# Editing an antibody Fv against a winged helix-turn-helix protein

The target is a bacterial winged helix-turn-helix domain-containing protein.

Target sequence: MMERKPPIVTGQCAEVLSLIRQHQPILSFVLTAEHAIPEAAARVHNLRAKGYNIVTTIHQTVVFRGVERHNVASYSLDTPAWPRPGFFESDREDANG

Starting Fv, numbered sequentially along each chain: VH: QVQLVQSGAEVKKPGASVKVSCKASGYTFTDHAINWMRQAPGQGLEWMGWIDPEDGKTTYADKFQGRVTFTLDTSISTAYMELSRLRSDDTAVYYCARLDMYSPAPTYKKWGQGTLVTVSS VL: DVVMTQSPLSLPVTLGQPASISCRSSQSLVDSNGINDLHWYLQKPGQSPQLLIYLASKLKWGVPDRFSGSGSGTDFTLKISRVEAEDVGVYYCMQHSNGRTTFGQGTKLEIK

Backbone model:
Amino acid sequence: MMERKPPIVTGQCAEVLSLIRQHQPILSFVLTAEHAIPEAAARVHNLRAKGYNIVTTIHQTVVFRGVERHNVASYSLDTPAWPRPGFFESDREDANG
Amino acid sequence: QVQLVQSGAEVKKPGASVKVSCKASGYTFTDHAINWMRQAPGQGLEWMGWIDPEDGKTTYADKFQGRVTFTLDTSISTAYMELSRLRSDDTAVYYCARLDMYSPAPTYKKWGQGTLVTVSS
Amino acid sequence: DVVMTQSPLSLPVTLGQPASISCRSSQSLVDSNGINDLHWYLQKPGQSPQLLIYLASKLKWGVPDRFSGSGSGTDFTLKISRVEAEDVGVYYCMQHSNGRTTFGQGTKLEIK
């Protein structure tokens, strides 16, 4: 019985998820610099912990409006976007644990 | 919600000019380039060029260089495409589309509804 | 300019059957990071084009998983595992490099 729904997300987690959906793959520094989410990586970690299938890609070099940036991350949602494969397998724990 | 709303259909005579507008809403207008494409009846998509609202820089496809001009009115988040010296083979649906500059792989995720320009004598 | 060549240009398909569309580029679409910058669009009758697949194989959010993309370098393929009535329209491959966009000629998918 695997009919769980995506958990409700709020605050900067909701903002990050929305931006990934709109712009994927989205450059990580867009989240920090353009949308004032200084802890964007922590928000992505929190979303993954909630089962969202967010993929990080590391780009050795990108050019953004004429400026070369190195070793920058981008984020995208993979298929299925929720839950990521294997998510519920990690949820099985003894109730008397 | 991101929207691109274009001006209505136009009928023009050969030799005239047409100016199509594309009003953007739901995002920071200067963050993303506006591209223009056209599609003649029964034909494929043809890229015409783009304008970056951040600095006003333009790139025009070679085919349209010298006949097309892209402009902006940033106060109303609107881009314009003007095509001059119209010929009957300029009859087409003209689209604006937003190039997603937040991505290392820019794509057109948002398109205007299209504007039919008919050039006939 | 980078030339994008699609085949077939006309693709009649029986409902529920698979479909496959080929796209070839005149230049490699692999960028300096090893990523294939090839994208697929669908234009349904009377509508603006919509993005289906980006970076050769990634489905845009909300696109059904019966769509898939594959390929590398200069040769790319879009597949539909089971064609539905809503899949009718014209499919375009697209590249954007050096500030310039090119589309393939389009493949018209029709139900026969």

All structures here are computed rather than measured, so read every effect on binding as a prediction.

## 1. Heavy-chain Asp100 and light-chain Leu55

This variant changes heavy-chain aspartate 100 to histidine and light-chain leucine 55 to methionine. Asp100, in CDR-H3, rests against target His23 and hydrogen-bonds to it, while Leu55, in CDR-L2, only grazes target Pro25.

If the binder undergoes both edits, its complex with the target is predicted to form far less readily. No reliable binding pose emerges. A histidine ring may fit poorly where a small acid paired with His23, although the methionine could share the blame. The starting design remains the incumbent, the best so far.

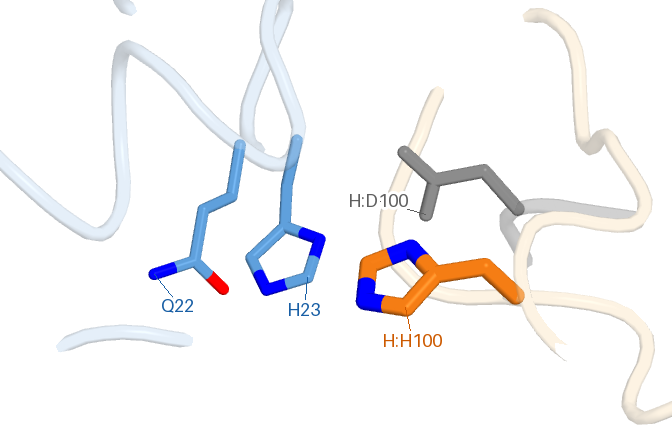
Heavy-chain aspartate 100 to histidine, with the old side chain gray, the new one orange, and target Gln22 and His23 blue. Here and below, any dashes link polar atoms that lie close in one sampled model; the text goes by what most predictions agree on, which may be fewer bonds.

## 2. Heavy-chain Pro104 and Arg109

Two CDR-H3 edits take heavy-chain proline 104 to valine and lysine 109 to arginine. Pro104 lies against target Pro25, Leu27, His59 and Ser74. Lys109 leans on target His23 and hydrogen-bonds to the backbone of target Gln24.

Our calculations indicate that the pair strongly favors complex formation. Val104 keeps all but the Ser74 contact and adds a backbone-to-backbone hydrogen bond with Pro25, plausibly through the amide hydrogen that proline lacks. Arg109 retains lysine's contacts and also bonds to the backbone of target Gln22. Nearby, heavy-chain Ser103 gains a bond to the His23 backbone, and heavy-chain Tyr102 trades target Ile26 for Glu34. The added hydrogen bonds probably help, though neither edit can be credited separately. Both carry forward in the new incumbent.

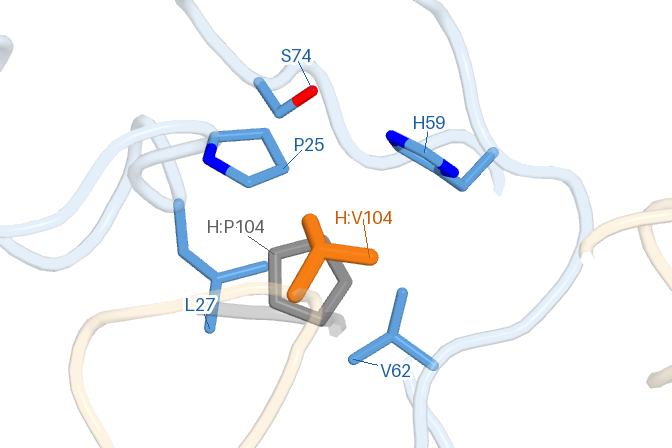
Heavy-chain proline 104 to valine, among target Pro25, Leu27, His59, Val62 and Ser74.

## 3. Heavy-chain Ser103 and light-chain Tyr54

The edits are heavy-chain serine 103 to arginine and light-chain tyrosine 54 to lysine. Ser103, in CDR-H3, hydrogen-bonds to the target backbone at His23 and Pro25. Tyr54, a framework residue, covers target Gln24 and Pro25.

Together they render the binder far less potent in predicted binding, with no dependable placement on the target. Arginine may be too long for serine's niche, and lysine lacks tyrosine's flat packing surface; either could be responsible. The incumbent stays.

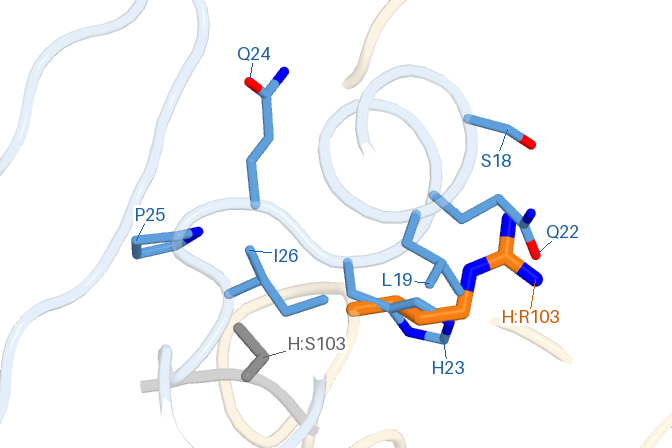
Heavy-chain serine 103 to arginine, overlaid on the incumbent's pose near target Gln22, His23, Gln24 and Pro25.

## 4. Light-chain Lys60

A single CDR-L2 edit changes light-chain lysine 60 to aspartate. The lysine makes no consistent contact with the target.

With this charge reversal, the complex is expected to form about as readily as before. Asp60 and light-chain Tyr54 both gain hydrogen bonds to target Gln24, while heavy-chain Tyr102 loses its contact with target Glu34 and its bond to target His35. The gains and losses may cancel, and the edit is not kept.

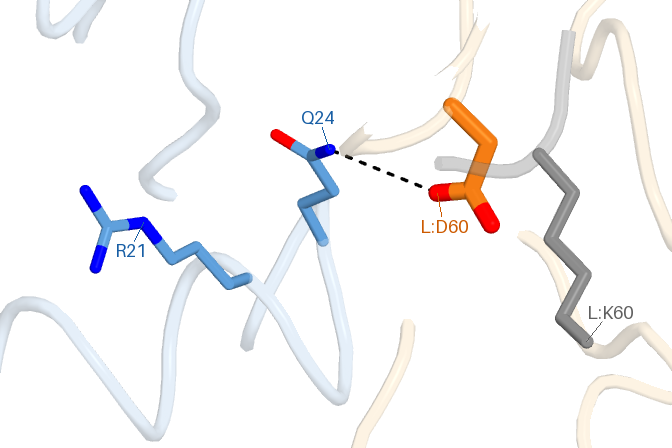
Light-chain lysine 60 to aspartate, beside target Arg21 and Gln24.

## 5. Heavy-chain Glu54 and light-chain Ser32

This variant takes heavy-chain glutamate 54 to glutamine and light-chain serine 32 to histidine. Glu54, in CDR-H2, lies along target Arg65 and forms a salt bridge with it. Ser32, in CDR-L1, brushes target Gln60 and Thr61.

Our calculations indicate that these edits are roughly neutral toward complex formation. Gln54 still lies against Arg65, now with a hydrogen bond, and His32 finds no lasting partner. A neutral polar group may therefore suffice at position 54. The incumbent is unchanged.

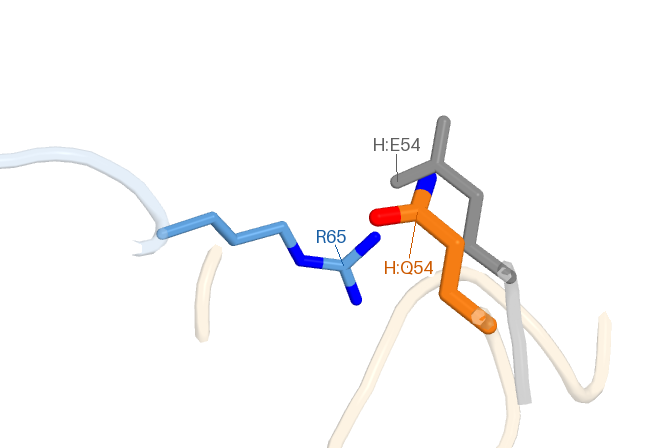
Heavy-chain glutamate 54 to glutamine, beside target Arg65.

## 6. Heavy-chain Ser103 and Val104

Neighboring edits change heavy-chain serine 103 to alanine and valine 104 to isoleucine. Ser103 bonds to the target backbone at His23 and Pro25. Val104 bonds to the Pro25 backbone and nestles among target Pro25, Leu27 and His59.

The pair is predicted to render the binder much less potent at binding. Ile104 preserves valine's contacts and adds target Ser74, but Ala103 only skims the surface, and heavy-chain Tyr102 loses touch with target Glu34. Removing serine's hydroxyl is a likely cost, and isoleucine's bulk may be another. Neither edit is kept.

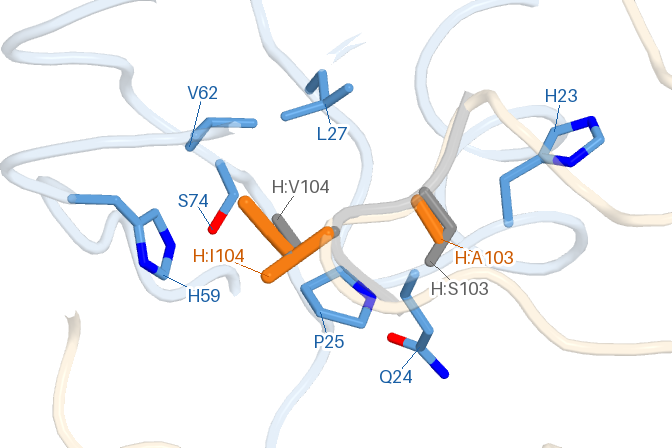
Heavy-chain serine 103 to alanine and valine 104 to isoleucine, near target His23, Pro25, Leu27 and His59.

## 7. Heavy-chain Val104

Here the only edit is heavy-chain valine 104 to leucine. Valine sits where the target loop bearing Pro25 and Leu27 meets the strand bearing His59.

If the binder takes this edit, the modeled complex forms less readily. Leu104 keeps the backbone bond and the packing, and also reaches target Val62. The added contact brings no benefit, which suggests that compact, beta-branched valine fits this site better. The incumbent keeps Val104.

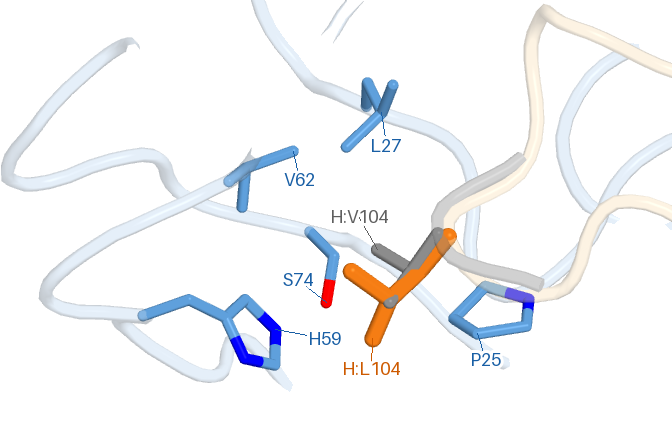
Heavy-chain valine 104 to leucine, among target Pro25, Leu27, His59 and Val62.

## 8. Heavy-chain His32

In CDR-H1, this variant changes heavy-chain histidine 32 to aspartate. The histidine makes only glancing contact with target His23 and Arg65.

Our calculations indicate that the edit disfavors complex formation. Asp32 stays at the fringe of Arg65 without forming a salt bridge. Light-chain Tyr54 gains a hydrogen bond to target Gln24, while heavy-chain Tyr102 loses its bond to target His35. The histidine may help indirectly by supporting CDR-H3, and it is retained.

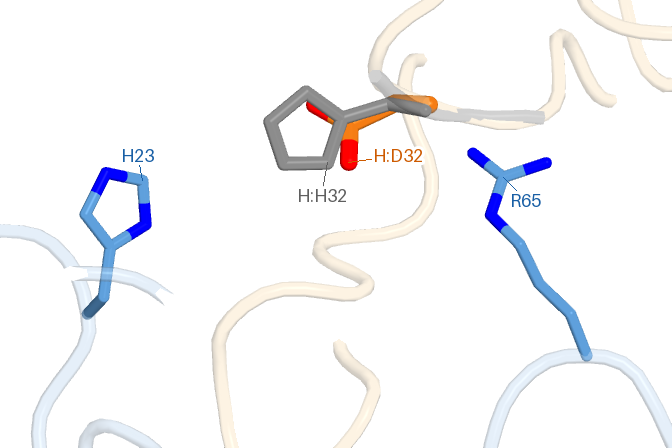
Heavy-chain histidine 32 to aspartate, with target His23 and Arg65.

## 9. Heavy-chain Asp100

This edit takes heavy-chain aspartate 100 to tyrosine. The aspartate touches and hydrogen-bonds to His23, at the end of a target helix.

The edit renders the binder far less potent in computed binding, and its position on the target becomes uncertain. As with the earlier histidine, a ring replaces a short carboxylate, but now no second edit clouds the result. The site appears to need aspartate's small size, its charge or both. The incumbent stands.

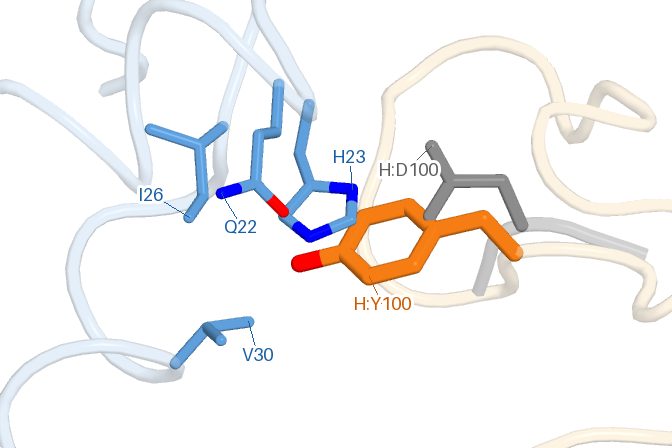
Heavy-chain aspartate 100 to tyrosine, near target Gln22, His23, Ile26 and Val30.

## 10. Heavy-chain Ile34 and Met101

The edits are heavy-chain isoleucine 34 to leucine and methionine 101 to glutamate. Ile34, in CDR-H1, has no regular target contact, while Met101, in CDR-H3, presses against target Arg65.

With both edits, the complex is predicted to form far less readily. Leu34 remains out of contact, and Glu101 leaves Arg65, merely brushing target Leu27 and Phe64. Arg65 gains a salt bridge to heavy-chain Asp31 but loses its bridge to heavy-chain Asp52 and its bonds to the heavy-chain backbone at Thr30 and Asp31. The extra acid may disrupt a well-organized site, though leucine could contribute. Both edits are dropped.

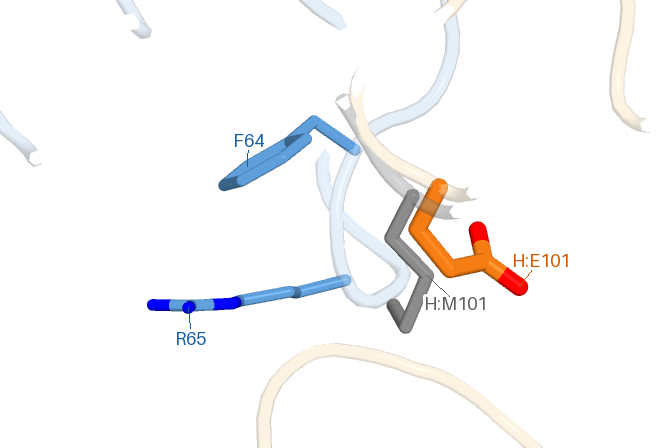
Heavy-chain methionine 101 to glutamate, beside target Phe64 and Arg65.

## 11. Heavy-chain Tyr102 and light-chain Trp61

This variant changes heavy-chain tyrosine 102 to asparagine and light-chain tryptophan 61 to glutamate. Tyr102 fits among target His23, Val30, Glu34 and His35, hydrogen-bonds to His35, and pairs its backbone with that of target Leu27. Trp61, in CDR-L2, spans target Arg21, Leu77 and Ala81.

Our calculations indicate that the pair strongly disfavors complex formation, and they yield no trustworthy pose. Smaller polar side chains probably cannot replace these broad aromatic surfaces, though the cost of each is unknown. The incumbent keeps both rings.

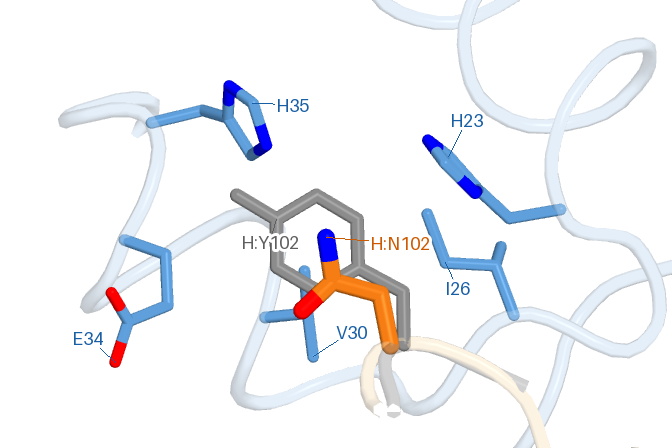
Heavy-chain tyrosine 102 to asparagine, among target His23, Val30, Glu34 and His35.

## 12. Heavy-chain Val104 and Arg109

The edits take heavy-chain valine 104 to tryptophan and arginine 109 to glutamine. Val104 contacts target Pro25, Leu27 and His59. Arg109 rests on target His23 and bonds to the target backbone at Gln22 and Gln24.

These edits are expected to render the binder much less potent at binding. Trp104 keeps valine's contacts, reaches target Val62 and hydrogen-bonds to His59, whereas Gln109 only grazes Gln22. Losing arginine's bonds, crowding the valine site, or both could explain the drop. Neither edit carries forward.

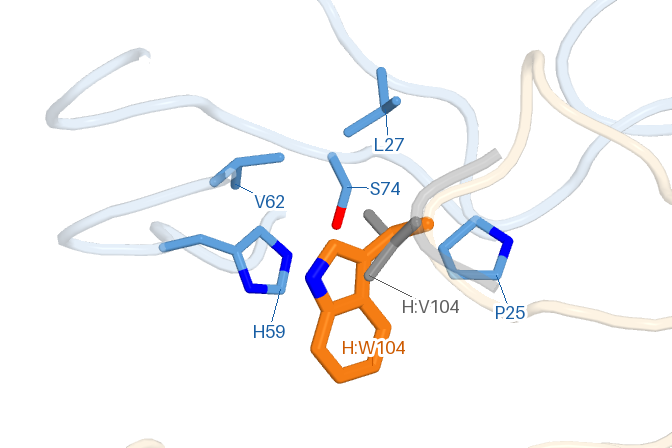
Heavy-chain valine 104 to tryptophan, among target Pro25, Leu27, His59 and Val62.

## 13. Heavy-chain Ser103 and light-chain Asn33

This variant changes heavy-chain serine 103 to alanine and light-chain asparagine 33 to lysine. Both original residues hydrogen-bond to the target backbone, Ser103 at His23 and Pro25, and Asn33 at Gln60 and Thr61. Asn33, in CDR-L1, also lies against target His59.

If the binder undergoes these edits, its complex is predicted to form far less readily. No convincing bound arrangement appears. Alanine lacks serine's hydroxyl and lysine lacks asparagine's short amide, so two separate attachments may weaken together. The incumbent holds.

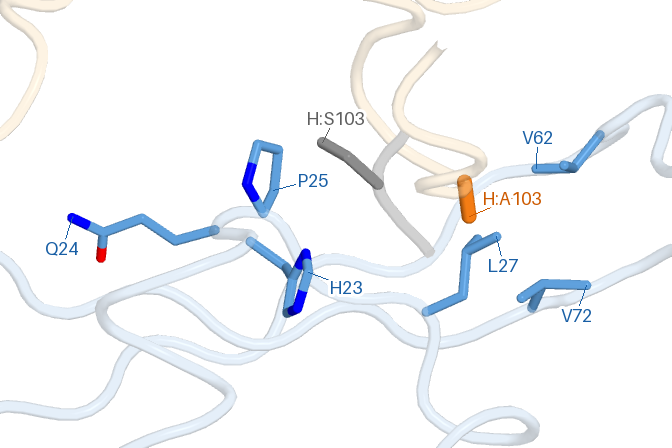
Heavy-chain serine 103 to alanine, overlaid on the incumbent's pose near target His23, Gln24, Pro25 and Leu27.

## 14. Heavy-chain Pro106

A single CDR-H3 edit takes heavy-chain proline 106 to lysine. The proline has no persistent contact with the target.

Our calculations indicate that this edit favors complex formation. Lys106 has no stable partner on the target either, so the contacts do not explain the gain. Releasing proline's backbone constraint might let the loop settle more comfortably. The variant becomes the incumbent, carrying Lys106 alongside heavy-chain Val104 and Arg109.

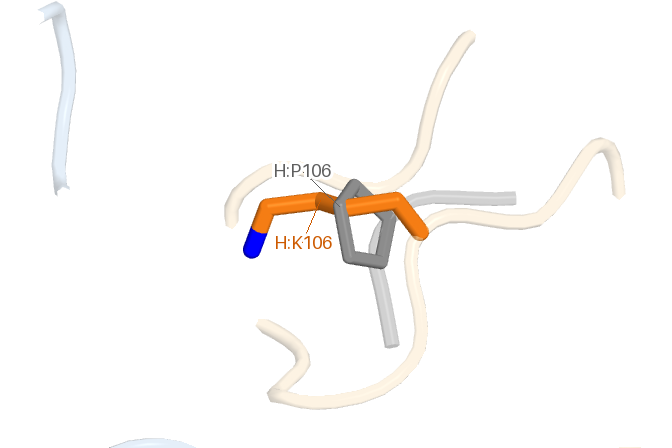
Heavy-chain proline 106 to lysine, with no target residue near enough to be drawn.

## 15. Heavy-chain Asp52

In CDR-H2, the edit is heavy-chain aspartate 52 to serine. Asp52 forms a salt bridge with Arg65 on a target loop.

The edit renders the binder less potent in predicted binding. Ser52 makes no sustained target contact. Arg65 gains a bridge to heavy-chain Asp31 but loses its contacts with heavy-chain Thr30 and Met101, and heavy-chain Tyr102 loses its bond to target His35. Asp52 probably holds the arginine in place for its other partners, and it stays.

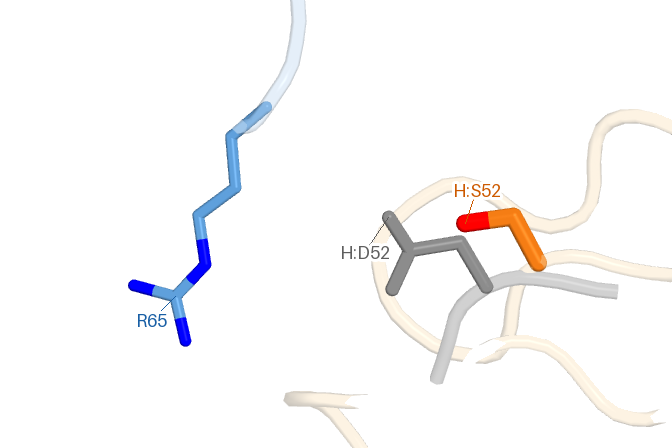
Heavy-chain aspartate 52 to serine, beside target Arg65.

## 16. Heavy-chain Asp31 and Ser103

This variant takes heavy-chain aspartate 31 to glutamine and serine 103 to isoleucine. Asp31, in CDR-H1, bonds through its backbone to target Arg65 and sits near the like charge of target Glu34. Ser103 bonds to the target backbone at His23 and Pro25.

With both edits, the complex is expected to form far less readily, and no well-defined pose results. Any relief of charge repulsion may be outweighed by putting a bulky nonpolar group in serine's place, although the effects cannot be separated. The incumbent remains.

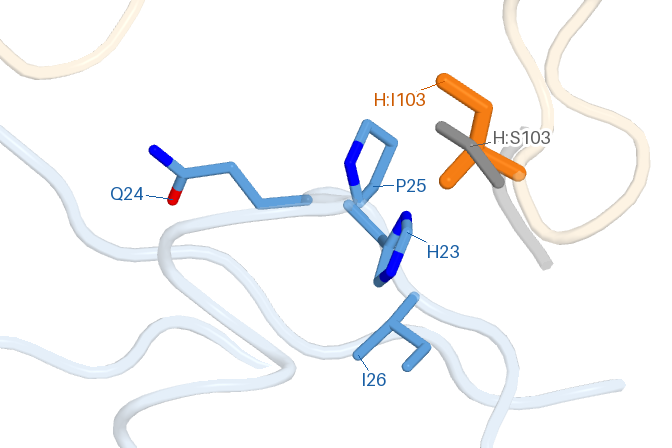
Heavy-chain serine 103 to isoleucine, near target His23, Gln24, Pro25 and Ile26.

## 17. Heavy-chain Ser103 and light-chain Trp61

The edits are heavy-chain serine 103 to aspartate and light-chain tryptophan 61 to leucine. In the incumbent, Ser103 holds the target backbone at His23 and Pro25, and Trp61 covers target Arg21 and Ala81.

Our calculations indicate that the pair strongly disfavors complex formation. The binder shifts: Asp103 touches and hydrogen-bonds to His23, while heavy-chain Asp100 and Tyr102 lose it. Leu61 only skims target Arg21 and Gln22. New contacts, including Tyr102 with target Phe64 and light-chain Lys58 with Pro25, apparently do not compensate. A carboxylate cannot donate hydrogen bonds as serine does, and leucine offers less surface than tryptophan, so both may contribute. Neither is kept.

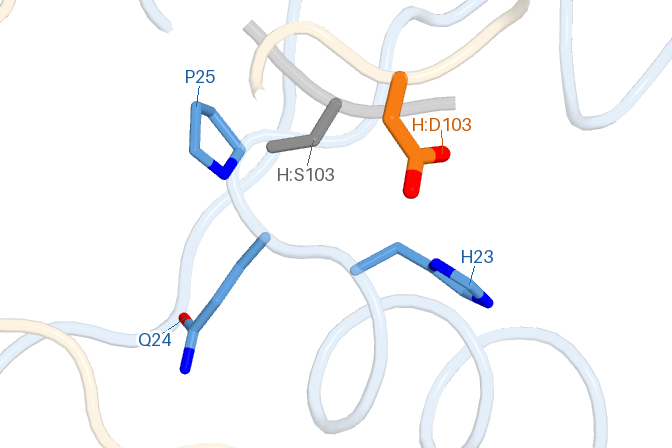
Heavy-chain serine 103 to aspartate, near target His23, Gln24 and Pro25.

## 18. Heavy-chain Ser103 and Val104

This variant changes heavy-chain serine 103 to alanine and valine 104 to isoleucine, now with heavy-chain Lys106 present. Ser103 bonds to the target backbone at His23 and Pro25, and Val104 sits against target Pro25, Leu27 and His59.

The pair renders the binder far less potent in modeled binding. Ala103 rests against His23 without serine's hydrogen bonds, while Ile104 keeps valine's contacts and adds target Ser74. As in variant 6, extra nonpolar contact seems a poor exchange for a well-placed hydroxyl. The incumbent stays.

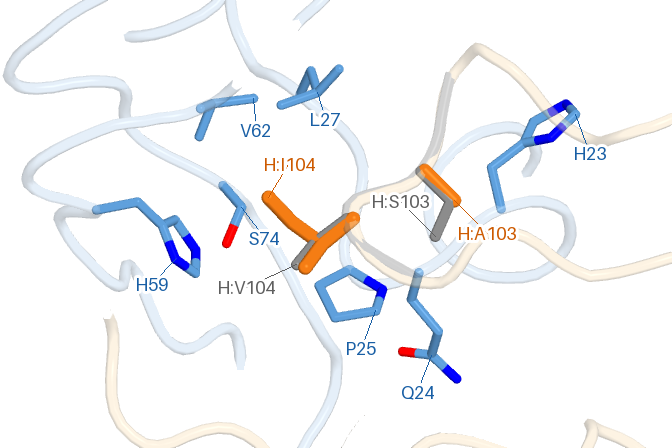
Heavy-chain serine 103 to alanine and valine 104 to isoleucine, near target His23, Pro25, Leu27, His59 and Ser74.

## The final design

The best design is variant 14, which combines heavy-chain proline 104 to valine, proline 106 to lysine and lysine 109 to arginine. It is predicted to bind far better than the starting Fv, and its interface is modeled with confidence.

Final sequence: VH: QVQLVQSGAEVKKPGASVKVSCKASGYTFTDHAINWMRQAPGQGLEWMGWIDPEDGKTTYADKFQGRVTFTLDTSISTAYMELSRLRSDDTAVYYCARLDMYSVAKTYRKWGQGTLVTVSS VL: DVVMTQSPLSLPVTLGQPASISCRSSQSLVDSNGINDLHWYLQKPGQSPQLLIYLASKLKWGVPDRFSGSGSGTDFTLKISRVEAEDVGVYYCMQHSNGRTTFGQGTKLEIK

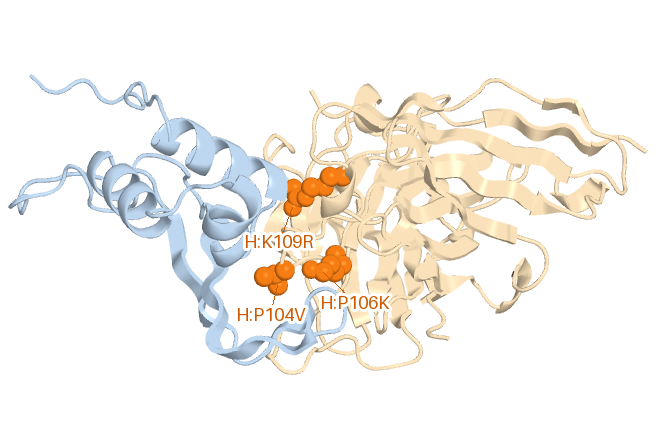
The whole final complex, with the target pale blue, the binder pale orange, and side chains that differ from the start as orange spheres.

## What this target wants from a binder

The predictions favor a CDR-H3 that hydrogen-bonds along the target backbone between Gln22 and Leu27. On the heavy chain, that means a small hydroxyl at 103, a compact nonpolar residue with a free backbone amide at 104, and a long hydrogen-bond donor such as arginine at 109. Heavy-chain position 100 suits a short acid facing target His23, and lysine outperforms proline at 106 for reasons that remain unclear.

Around this core, the models favor keeping heavy-chain Asp52 and Met101 against target Arg65, while heavy-chain position 54 appears to accept a neutral amide. They also favor retaining the aromatic surfaces of heavy-chain Tyr102 and light-chain Tyr54 and Trp61, and the short amide of light-chain Asn33. Support for these last four is less direct, as it is for heavy-chain Met101, Ser103 and Arg109, because it comes from paired edits.

The predictions argue against rings at heavy-chain 100, replacing heavy-chain Ser103, side chains larger than valine at heavy-chain 104, and new acids at heavy-chain 32 or 101. Added contacts alone do not ensure better predicted binding, especially when existing hydrogen bonds to the target backbone are lost.